# Substitutions in a nanobody against an HxlR family transcriptional regulator

The target, an HxlR family transcriptional regulator from Pseudomonadota: MQASIDKIKDCPVMITIKAIGGKWKPRILWVLRDGPSNFGTLCRATGASQKMLARSLSELVKAGLIERRETQQGEVKLVIYSYTPKGKTLIPVLDLMGQWGERSLEAPHSSTTHDDFSTMDTVSA

The starting nanobody, numbered sequentially along its chain: QVQLQESGGGLVQPGGSLRLSCAASGSVSSILAVGWYRQPPGKQREWVATIYSNGITIYADSVKGRFAISRDNAKNTVYLQMNDLKPEDTAVYYCNALYRYSTSWGQGTQVTVSS

Folding the sequences together gives this model.
């Protein structure tokens, strides 16, 4: 009965944190939520150094959450990053994390498109 | 802070064209990219096209060759030229501005493609 549990040895939330946690991966995923992006834009949007961004992007690619693609604009070869289909399943999770974070800072953006934080009852008391 | 205002939506016949505008105000120099998104009836919002501050443009496969995104820096406005419109392009279209650590959304403009 317990033979397969070694593969699921941590709480489900911690499985998610291990996949996307850390200083740069959540920021990268947040930026890419709004569409594909190139390396230079990701550096500026996240504030990461080139070295740290490259490592974090590589880890997200290896995890199957984002993909790296080469494309052309005129004569220039571009490398862009975007979500994979698997990675897109994280977008609702990131949206809820962002909503919670914005409420905690009383975010000035007045959009009502963020769902009511009350649907995410706090479990930390 | 960046405020965005979309305009240019409307009713058009299949095969027709529309040009959407996204006018930005506020801290516009902080904008790293502007994207267009659409939410078809009963469906989730989906990405359409992006223009980066360096002028690079990218498009969703469903709109390549039909839509063109461009920018007029003097007017702080990003455009989406939509040609050869099809019924499946019917949606509320939103623009989004990316800046460090945050984004801003516009209110949306309705595009309806119907005979």
């Amino acid at each position: 009965m317990q033979a397969s549990i070694d593969k699921i040895k941590d709480c489900p939330v911690m499985i998610t944190i291990k996949a996307i946690g850390g200083k740069w991966k959540p920021r990268i995923l947040w930026v890419l939520r709004d569409g594909p992006s190139n390396f230079g834009t990701l550096c500026r949007a996240t504030g990461a150094s080139q070295k740290m961004l490259a490592r974090s992007l590589s880890e997200l690619v290896k995890a199957g959450l984002i993909e790296r693609r080469e494309t052309q604009q005129g004569e220039v070869k571009l490398v862009i990053y975007s979500y994979t289909p698997k990675g897109k399943t994280l977008i609702p999770v990131l949206d809820l994390m962002g909503q919670w974070g914005e409420r905690s800072l009383e975010a000035p953006h007045s959009s009502t498109t963020h769902d009511d934080f009350s649907t995410m009852d706090t479990v930390s008391a | 802070q960046v405020q965005l205002q979309e305009s240019g939506g409307g009713l058009v016949q299949p095969g027709g064209s529309l040009r959407l505008s996204c006018a930005a105000s506020g801290s516009v120099s902080s904008i790293l990219a502007v994207g267009w998104y659409r939410q078809p009836p009963g469906k989730q919002r989906e990405w359409v096209a992006t223009i980066y501050s360096n002028g690079i443009t990218i498009y969703a496969d469903s709109v390549k060759g039909r839509f063109a995104i461009s920018r007029d820096n003097a007017k702080n406005t990003v455009y989406l030229q939509m040609n050869d419109l099809k019924p499946e392009d019917t949606a509320v279209y939103y623009c989004n501005a990316l800046y460090r650590y945050s984004t801003s959304w516009g209110q949306g403009t309705q595009v309806t493609v119907s005979s």

Every structure and binding outcome described here was predicted by computation, and none came from a measurement.

## Trial 1: I58Y

The substitution I58Y, in the binder's second complementarity-determining region (CDR2), reduced predicted binding. It replaced a branched aliphatic side chain with a larger aromatic one bearing a hydroxyl. Neither version was placed reliably on the target, so no particular contact could be blamed, and the starting sequence remained the working design.

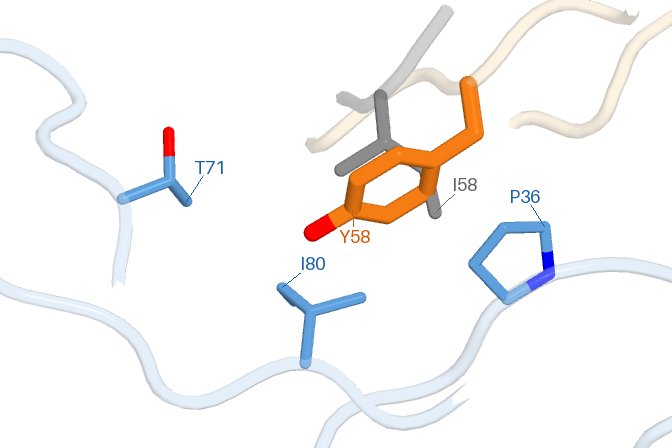
I58Y near target Pro36, Thr71 and Ile80, with the old side chain in gray, the new one in orange and target residues in blue. In every panel, a dashed line is a polar contact in that particular model; the text goes by what most predictions agree on, which may be fewer bonds.

## Trial 2: L98S

With L98S in CDR3, predicted affinity was lower. Serine gave up most of leucine's nonpolar surface, but without a dependable model of either complex, it was unclear what that surface might have touched. The binder kept Leu98.

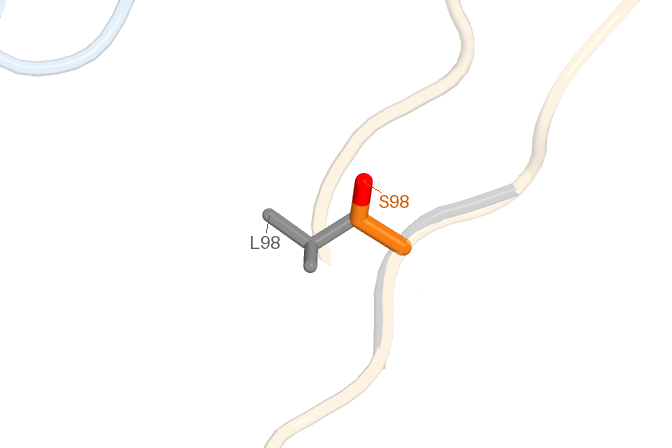
L98S, with the old binder laid onto the new pose and no target residue near enough to draw.

## Trial 3: L32M and R100S

Combining L32M in CDR1 with R100S in CDR3 made the nanobody less likely to bind, by the model. The first made a hydrophobic side chain more flexible, and the second removed a long, positively charged one. The binding geometry was uncertain before and after, and the two effects could not be separated. Both substitutions were dropped.

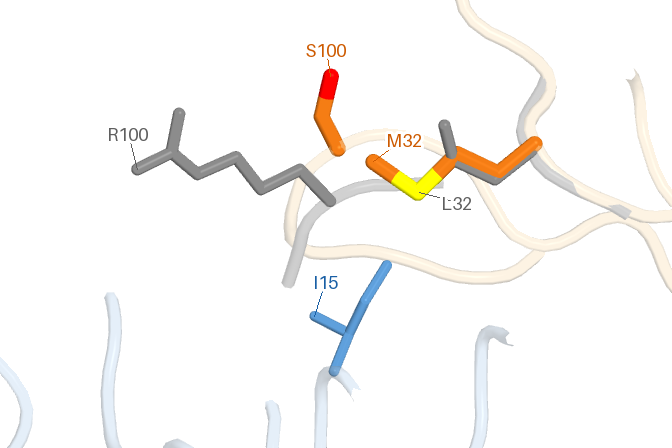
L32M and R100S with target Ile15, the old binder superimposed on the new pose.

## Trial 4: Y52L and T103L

The pair Y52L in CDR2 and T103L in CDR3 was predicted to be roughly neutral. Two hydroxyl-bearing residues became leucines, yet the more hydrophobic binder still had no well-defined position on the target. Each substitution may have mattered little, or their effects may have cancelled. The working design stayed as it was.

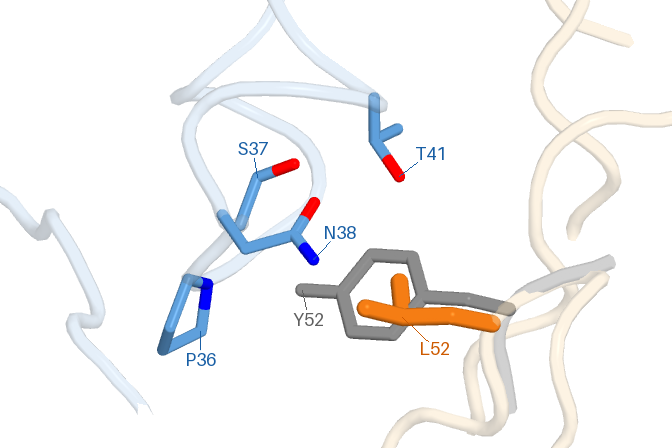
Y52L beside target Pro36, Ser37, Asn38 and Thr41.

## Trial 5: L32V

L32V was predicted to be deleterious. Valine kept this CDR1 position nonpolar while shortening its reach and moving the branch point next to the backbone. No trustworthy contacts were available, but the result suggested that hydrophobicity alone was not enough here. Leucine was retained.

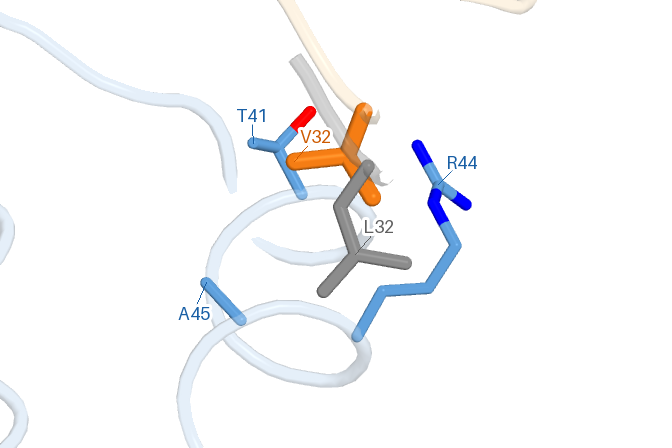
L32V with target Thr41, Arg44 and Ala45.

## Trial 6: R100N

Predicted binding was reduced by R100N, which put a short, neutral amide in place of the CDR3 arginine. The model settled on no reliable arrangement for either sequence. Removing the positive charge was apparently insufficient in itself, and the substitution was discarded.

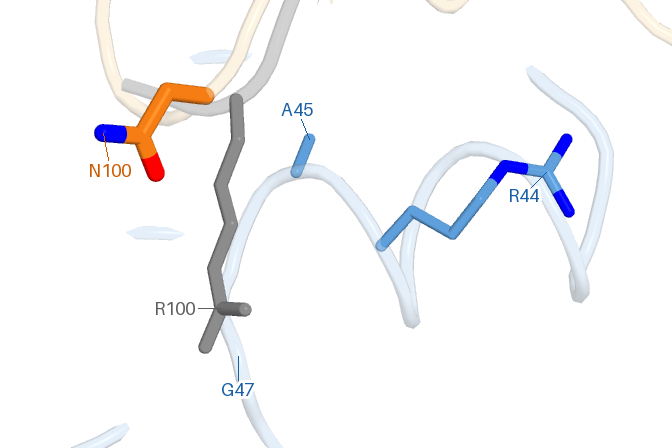
R100N near target Arg44, Ala45 and Gly47.

## Trial 7: Y101K

The CDR3 substitution Y101K lowered predicted affinity. A broad aromatic ring became a flexible chain ending in a positive charge, which is costly to bury without a partner. That cost was only a possible explanation, since both complexes were poorly defined. The working design kept Tyr101.

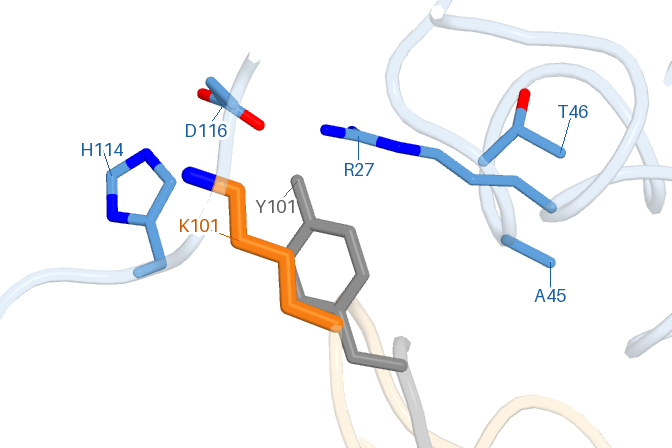
Y101K among target Arg27, Ala45, Thr46, His114 and Asp116.

## Trial 8: L98I

By the model, L98I left the nanobody less likely to bind, and it was not kept. Isoleucine matches leucine in size and is similarly hydrophobic, differing in where it branches. This hinted that shape mattered at this CDR3 position, although neither isomer gave contacts firm enough to interpret.

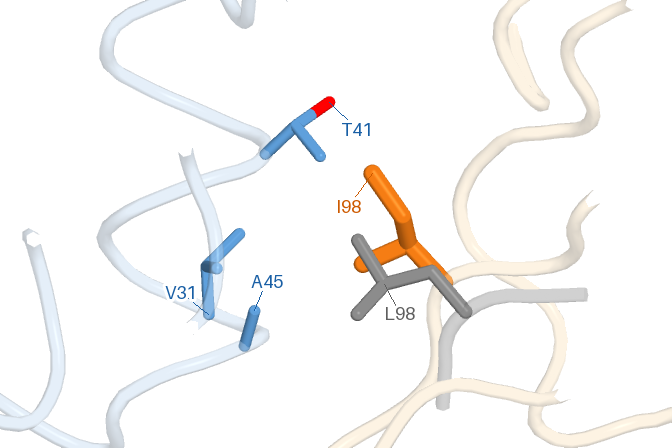
L98I with target Val31, Thr41 and Ala45.

## Trial 9: L32W

Introducing tryptophan into CDR1 through L32W reduced predicted binding. Its rigid double ring offers far more surface than leucine but also demands more room. Placement on the target remained doubtful, so a clash could not be established. The binder again kept Leu32.

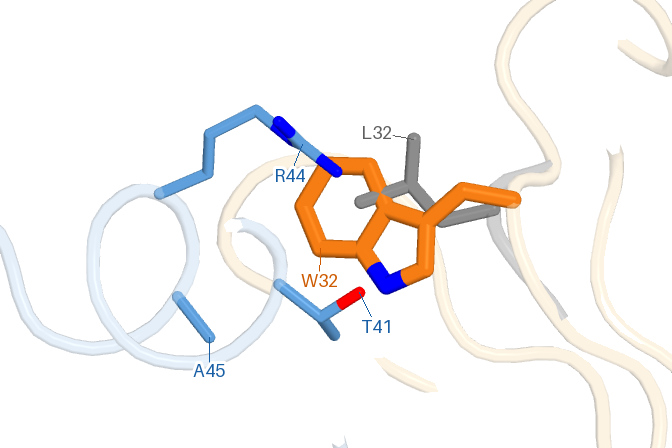
L32W near target Thr41, Arg44 and Ala45, with the old binder overlaid on the new pose.

## Trial 10: L32Q

Predicted affinity was lower with L32Q, which brought a polar amide into CDR1, and the substitution was set aside. There was still no credible interface to inspect. Smaller, larger and more polar replacements had each fared worse, suggesting that leucine's combination of size and nonpolar character suited binder position 32.

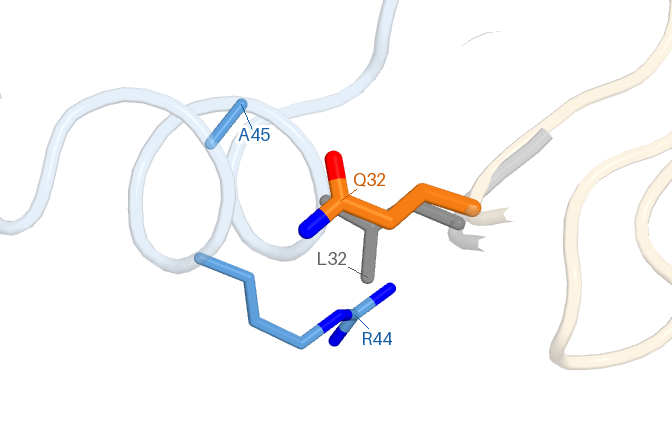
L32Q beside target Arg44 and Ala45.

## Trial 11: S53A and L98Y

Together, S53A in CDR2 and L98Y in CDR3 were predicted to be deleterious. One removed a hydroxyl capable of hydrogen bonding, and the other exchanged leucine for a bulky ring. With no secure binding mode and neither substitution tried alone, the loss could not be assigned to either. Neither was carried forward.

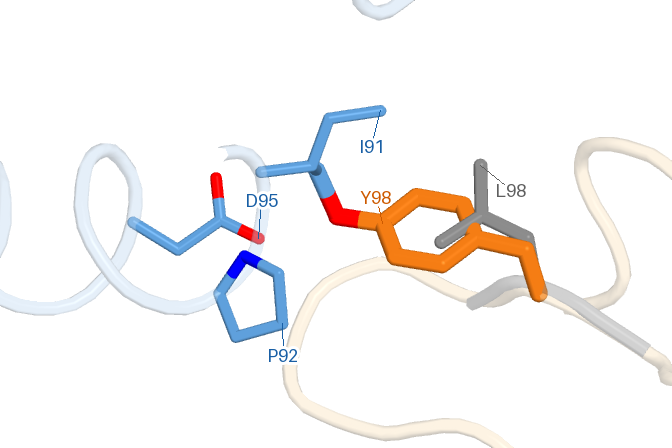
L98Y with target Ile91, Pro92 and Asp95, the old binder laid onto the new pose.

## Trial 12: R100M

R100M reduced predicted binding and was dropped. Methionine preserved much of arginine's length and flexibility without its charge, but the complex stayed unresolved. As with asparagine, simply making this CDR3 position neutral did not help.

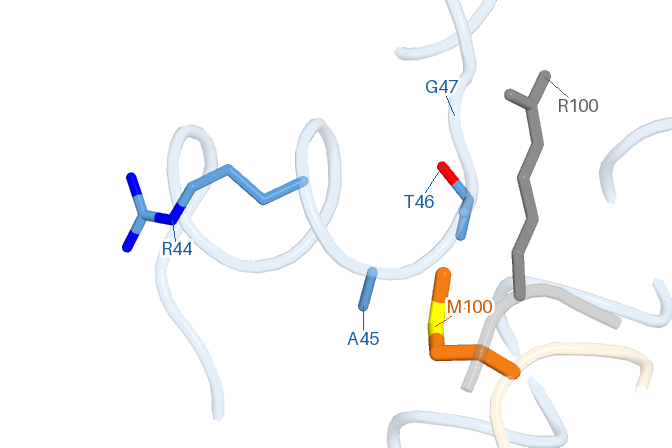
R100M near target Arg44, Ala45, Thr46 and Gly47.

## Trial 13: I56S

The nanobody carrying I56S was less likely to bind, according to the model. Replacing this CDR2 isoleucine with a small polar residue may have removed useful hydrophobic surface, though the predicted orientations were too uncertain to show it. The starting sequence was still the working design.

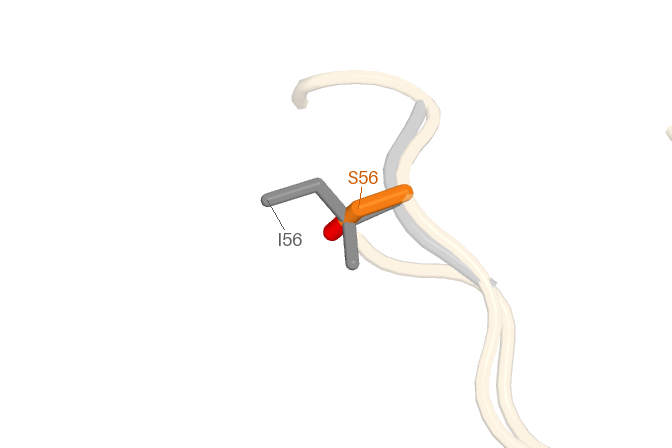
I56S, with the old binder superimposed on the new pose and no target residue within drawing distance.

## Trial 14: Y52F and R100Y

Y52F in CDR2 and R100Y in CDR3, made together, greatly improved predicted binding. For the first time, the model placed the nanobody on the target with confidence. Binder Phe52 rested against target Ser37 and Thr41, where a loop leads into a helix, while binder Tyr100 lay against target Ala45 further along that helix.

Both substitutions had a plausible rationale. Removing the hydroxyl at position 52 may have let the ring sit close to the target without burying a polar group. At position 100, a flat ring may have covered the small alanine side chain better than arginine, asparagine or methionine could. Because the two arrived together, neither could be credited alone. Both entered the working design.

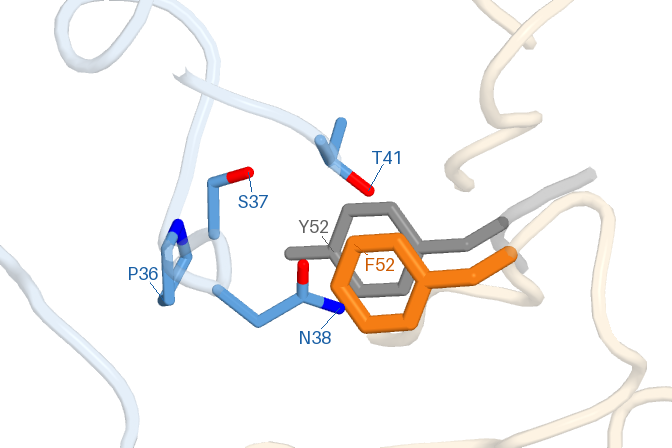
Y52F with target Pro36, Ser37, Asn38 and Thr41.

## Trial 15: F52M

Predicted affinity was far lower after F52M. The binder's Phe52 had been seated against target Ser37 and Thr41, whereas with methionine the whole complex lost its well-defined arrangement. Both side chains are hydrophobic, so the likely difference was the rigid, flat face of the ring, which a flexible chain could not reproduce. Phe52 stayed in CDR2.

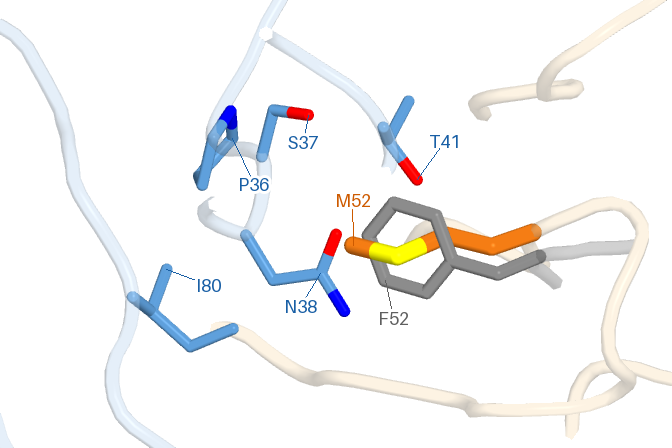
F52M among target Pro36, Ser37, Asn38, Thr41 and Ile80.

## Trial 16: Y100M and Y101D

The adjacent CDR3 substitutions Y100M and Y101D were predicted to be strongly deleterious. In the working design, Tyr100 had contacted target Ala45. Binder Tyr101 had lain against target Arg27 and Thr46, forming hydrogen bonds to that arginine and to the threonine's backbone, along with a backbone-to-backbone hydrogen bond to target Ala45.

Without the two rings, the model could no longer position the binder reliably. Aspartate might have seemed a good partner for target Arg27, but it is short, costly to strip of water and poor at nonpolar packing. Either substitution could have driven the loss, and both tyrosines were retained.

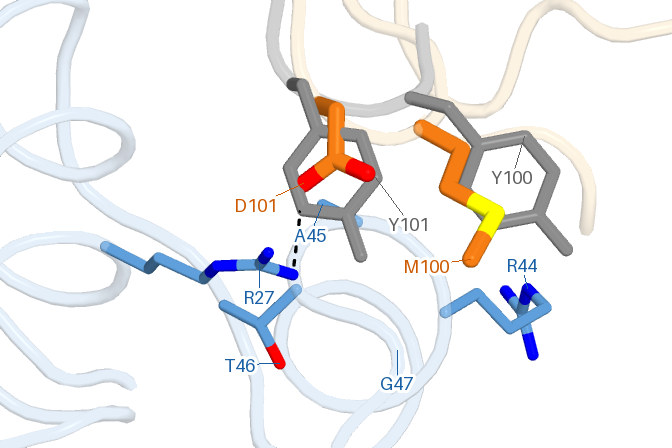
Y100M and Y101D near target Arg27, Arg44, Ala45, Thr46 and Gly47.

## Trial 17: T103R

With T103R in CDR3, predicted affinity was higher. Binder Thr103 had made a hydrogen bond to target Asp34. The longer arginine packed against the same aspartate and formed a salt bridge with it. It also came close to the like charge of target Arg33, but the attraction and added packing apparently outweighed any repulsion. Arg103 joined Phe52 and Tyr100 in the working design.

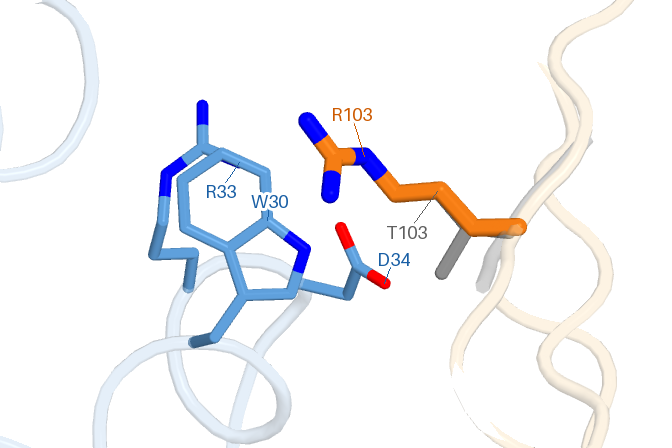
T103R beside target Trp30, Arg33 and Asp34.

## Trial 18: R103Y

R103Y reduced predicted binding. Tyrosine still lay against target Asp34, made a hydrogen bond to the backbone of target Val31 and removed the positive charge near target Arg33. Elsewhere, binder Tyr101 gained a backbone hydrogen bond to target Trp30. These gains seemingly failed to repay the lost salt bridge with target Asp34. Both neutral hydrogen-bonding residues, threonine and tyrosine, had fared worse than arginine, pointing to charge pairing as the useful feature. The binder kept Arg103.

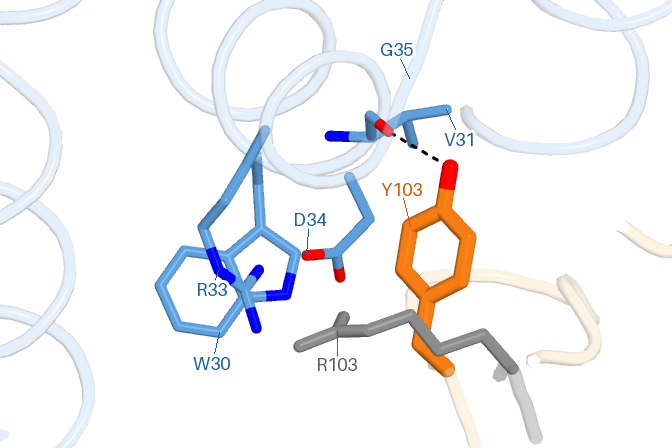
R103Y with target Trp30, Val31, Arg33, Asp34 and Gly35.

## Trial 19: Y101M

The CDR3 substitution Y101M was predicted to be beneficial. Binder Tyr101 had leaned on target Arg27 and hydrogen bonded to it and to the backbones of target Ala45 and Thr46. Methionine gave up those bonds but nestled among target Arg27, Trp30, Val31, Ala45 and Thr46, and its backbone formed a hydrogen bond to the tryptophan.

A flexible, uncharged side chain probably fitted this largely nonpolar patch between two helices better than a rigid phenol, a reading consistent with the poor results for the lysine and aspartate variants. A close approach between binder Lys64 and target Arg69, both positive, also disappeared and may have contributed. Met101 was carried forward.

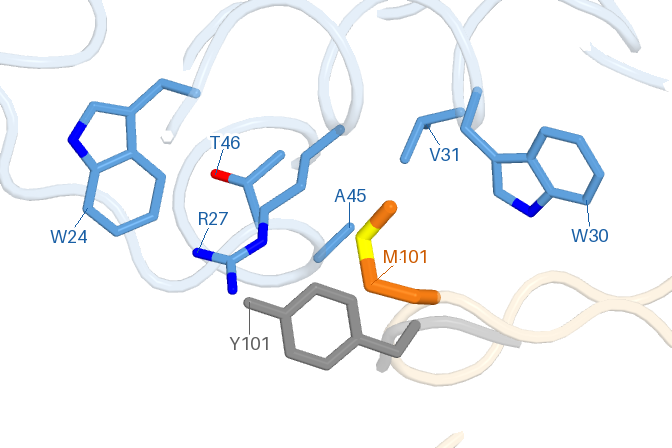
Y101M among target Trp24, Arg27, Trp30, Val31, Ala45 and Thr46.

## The design with Y52F, R100Y, Y101M and T103R

The best design overall carried these four substitutions, with a confidently modelled interface and much higher predicted affinity than the starting nanobody.

Its sequence: QVQLQESGGGLVQPGGSLRLSCAASGSVSSILAVGWYRQPPGKQREWVATIFSNGITIYADSVKGRFAISRDNAKNTVYLQMNDLKPEDTAVYYCNALYYMSRSWGQGTQVTVSS

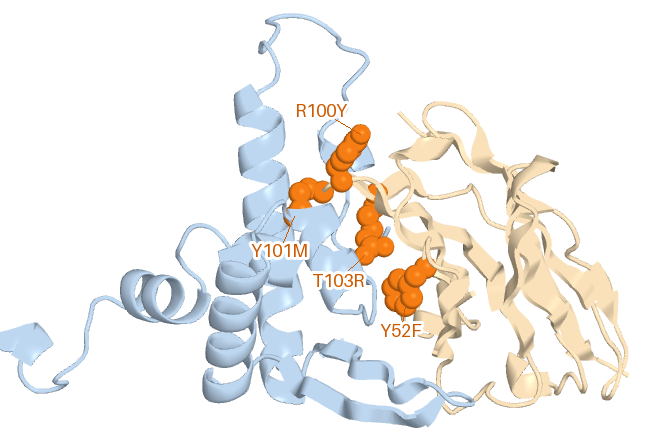
The whole final complex, with the target in pale blue, the binder in pale orange and side chains that differ from the start as orange spheres.

## What the predictions favored against this target

In CDR3, the predictions favored a flexible hydrophobic methionine at position 101 for the patch around target Trp30, Val31 and Ala45, and a positively charged arginine at 103 for target Asp34. In the final complex, that arginine also hydrogen bonded to the backbone of target Val31, and binder framework residues Tyr37 and Trp105 packed against the aspartate.

Aromatic residues were favored at binder positions 52 and 100. Phe52 covered target Ser37 and Thr41. Tyr100 arrived with it but had no clear contact in the final complex, so its own contribution remained uncertain.

Several original binder residues completed the modelled interface. Leu32 met target Arg44 and Ala45, Ile56 met target Leu78, Ile58 met target Pro36 and Ile80, and Leu98 met target Val31. Binder Ser53 hydrogen bonded to target Arg44, and framework Trp47 rested on target Pro36. The predictions favored leaving those leucines and isoleucines alone, although their replacements were tried only before a reliable binding mode had emerged.

The changes to avoid in the binder, by the model, were reshaping those aliphatic side chains or making them polar, exchanging the Phe52 ring for a flexible chain, placing a charge at position 101, and giving up the salt bridge at 103 for neutral hydrogen bonds.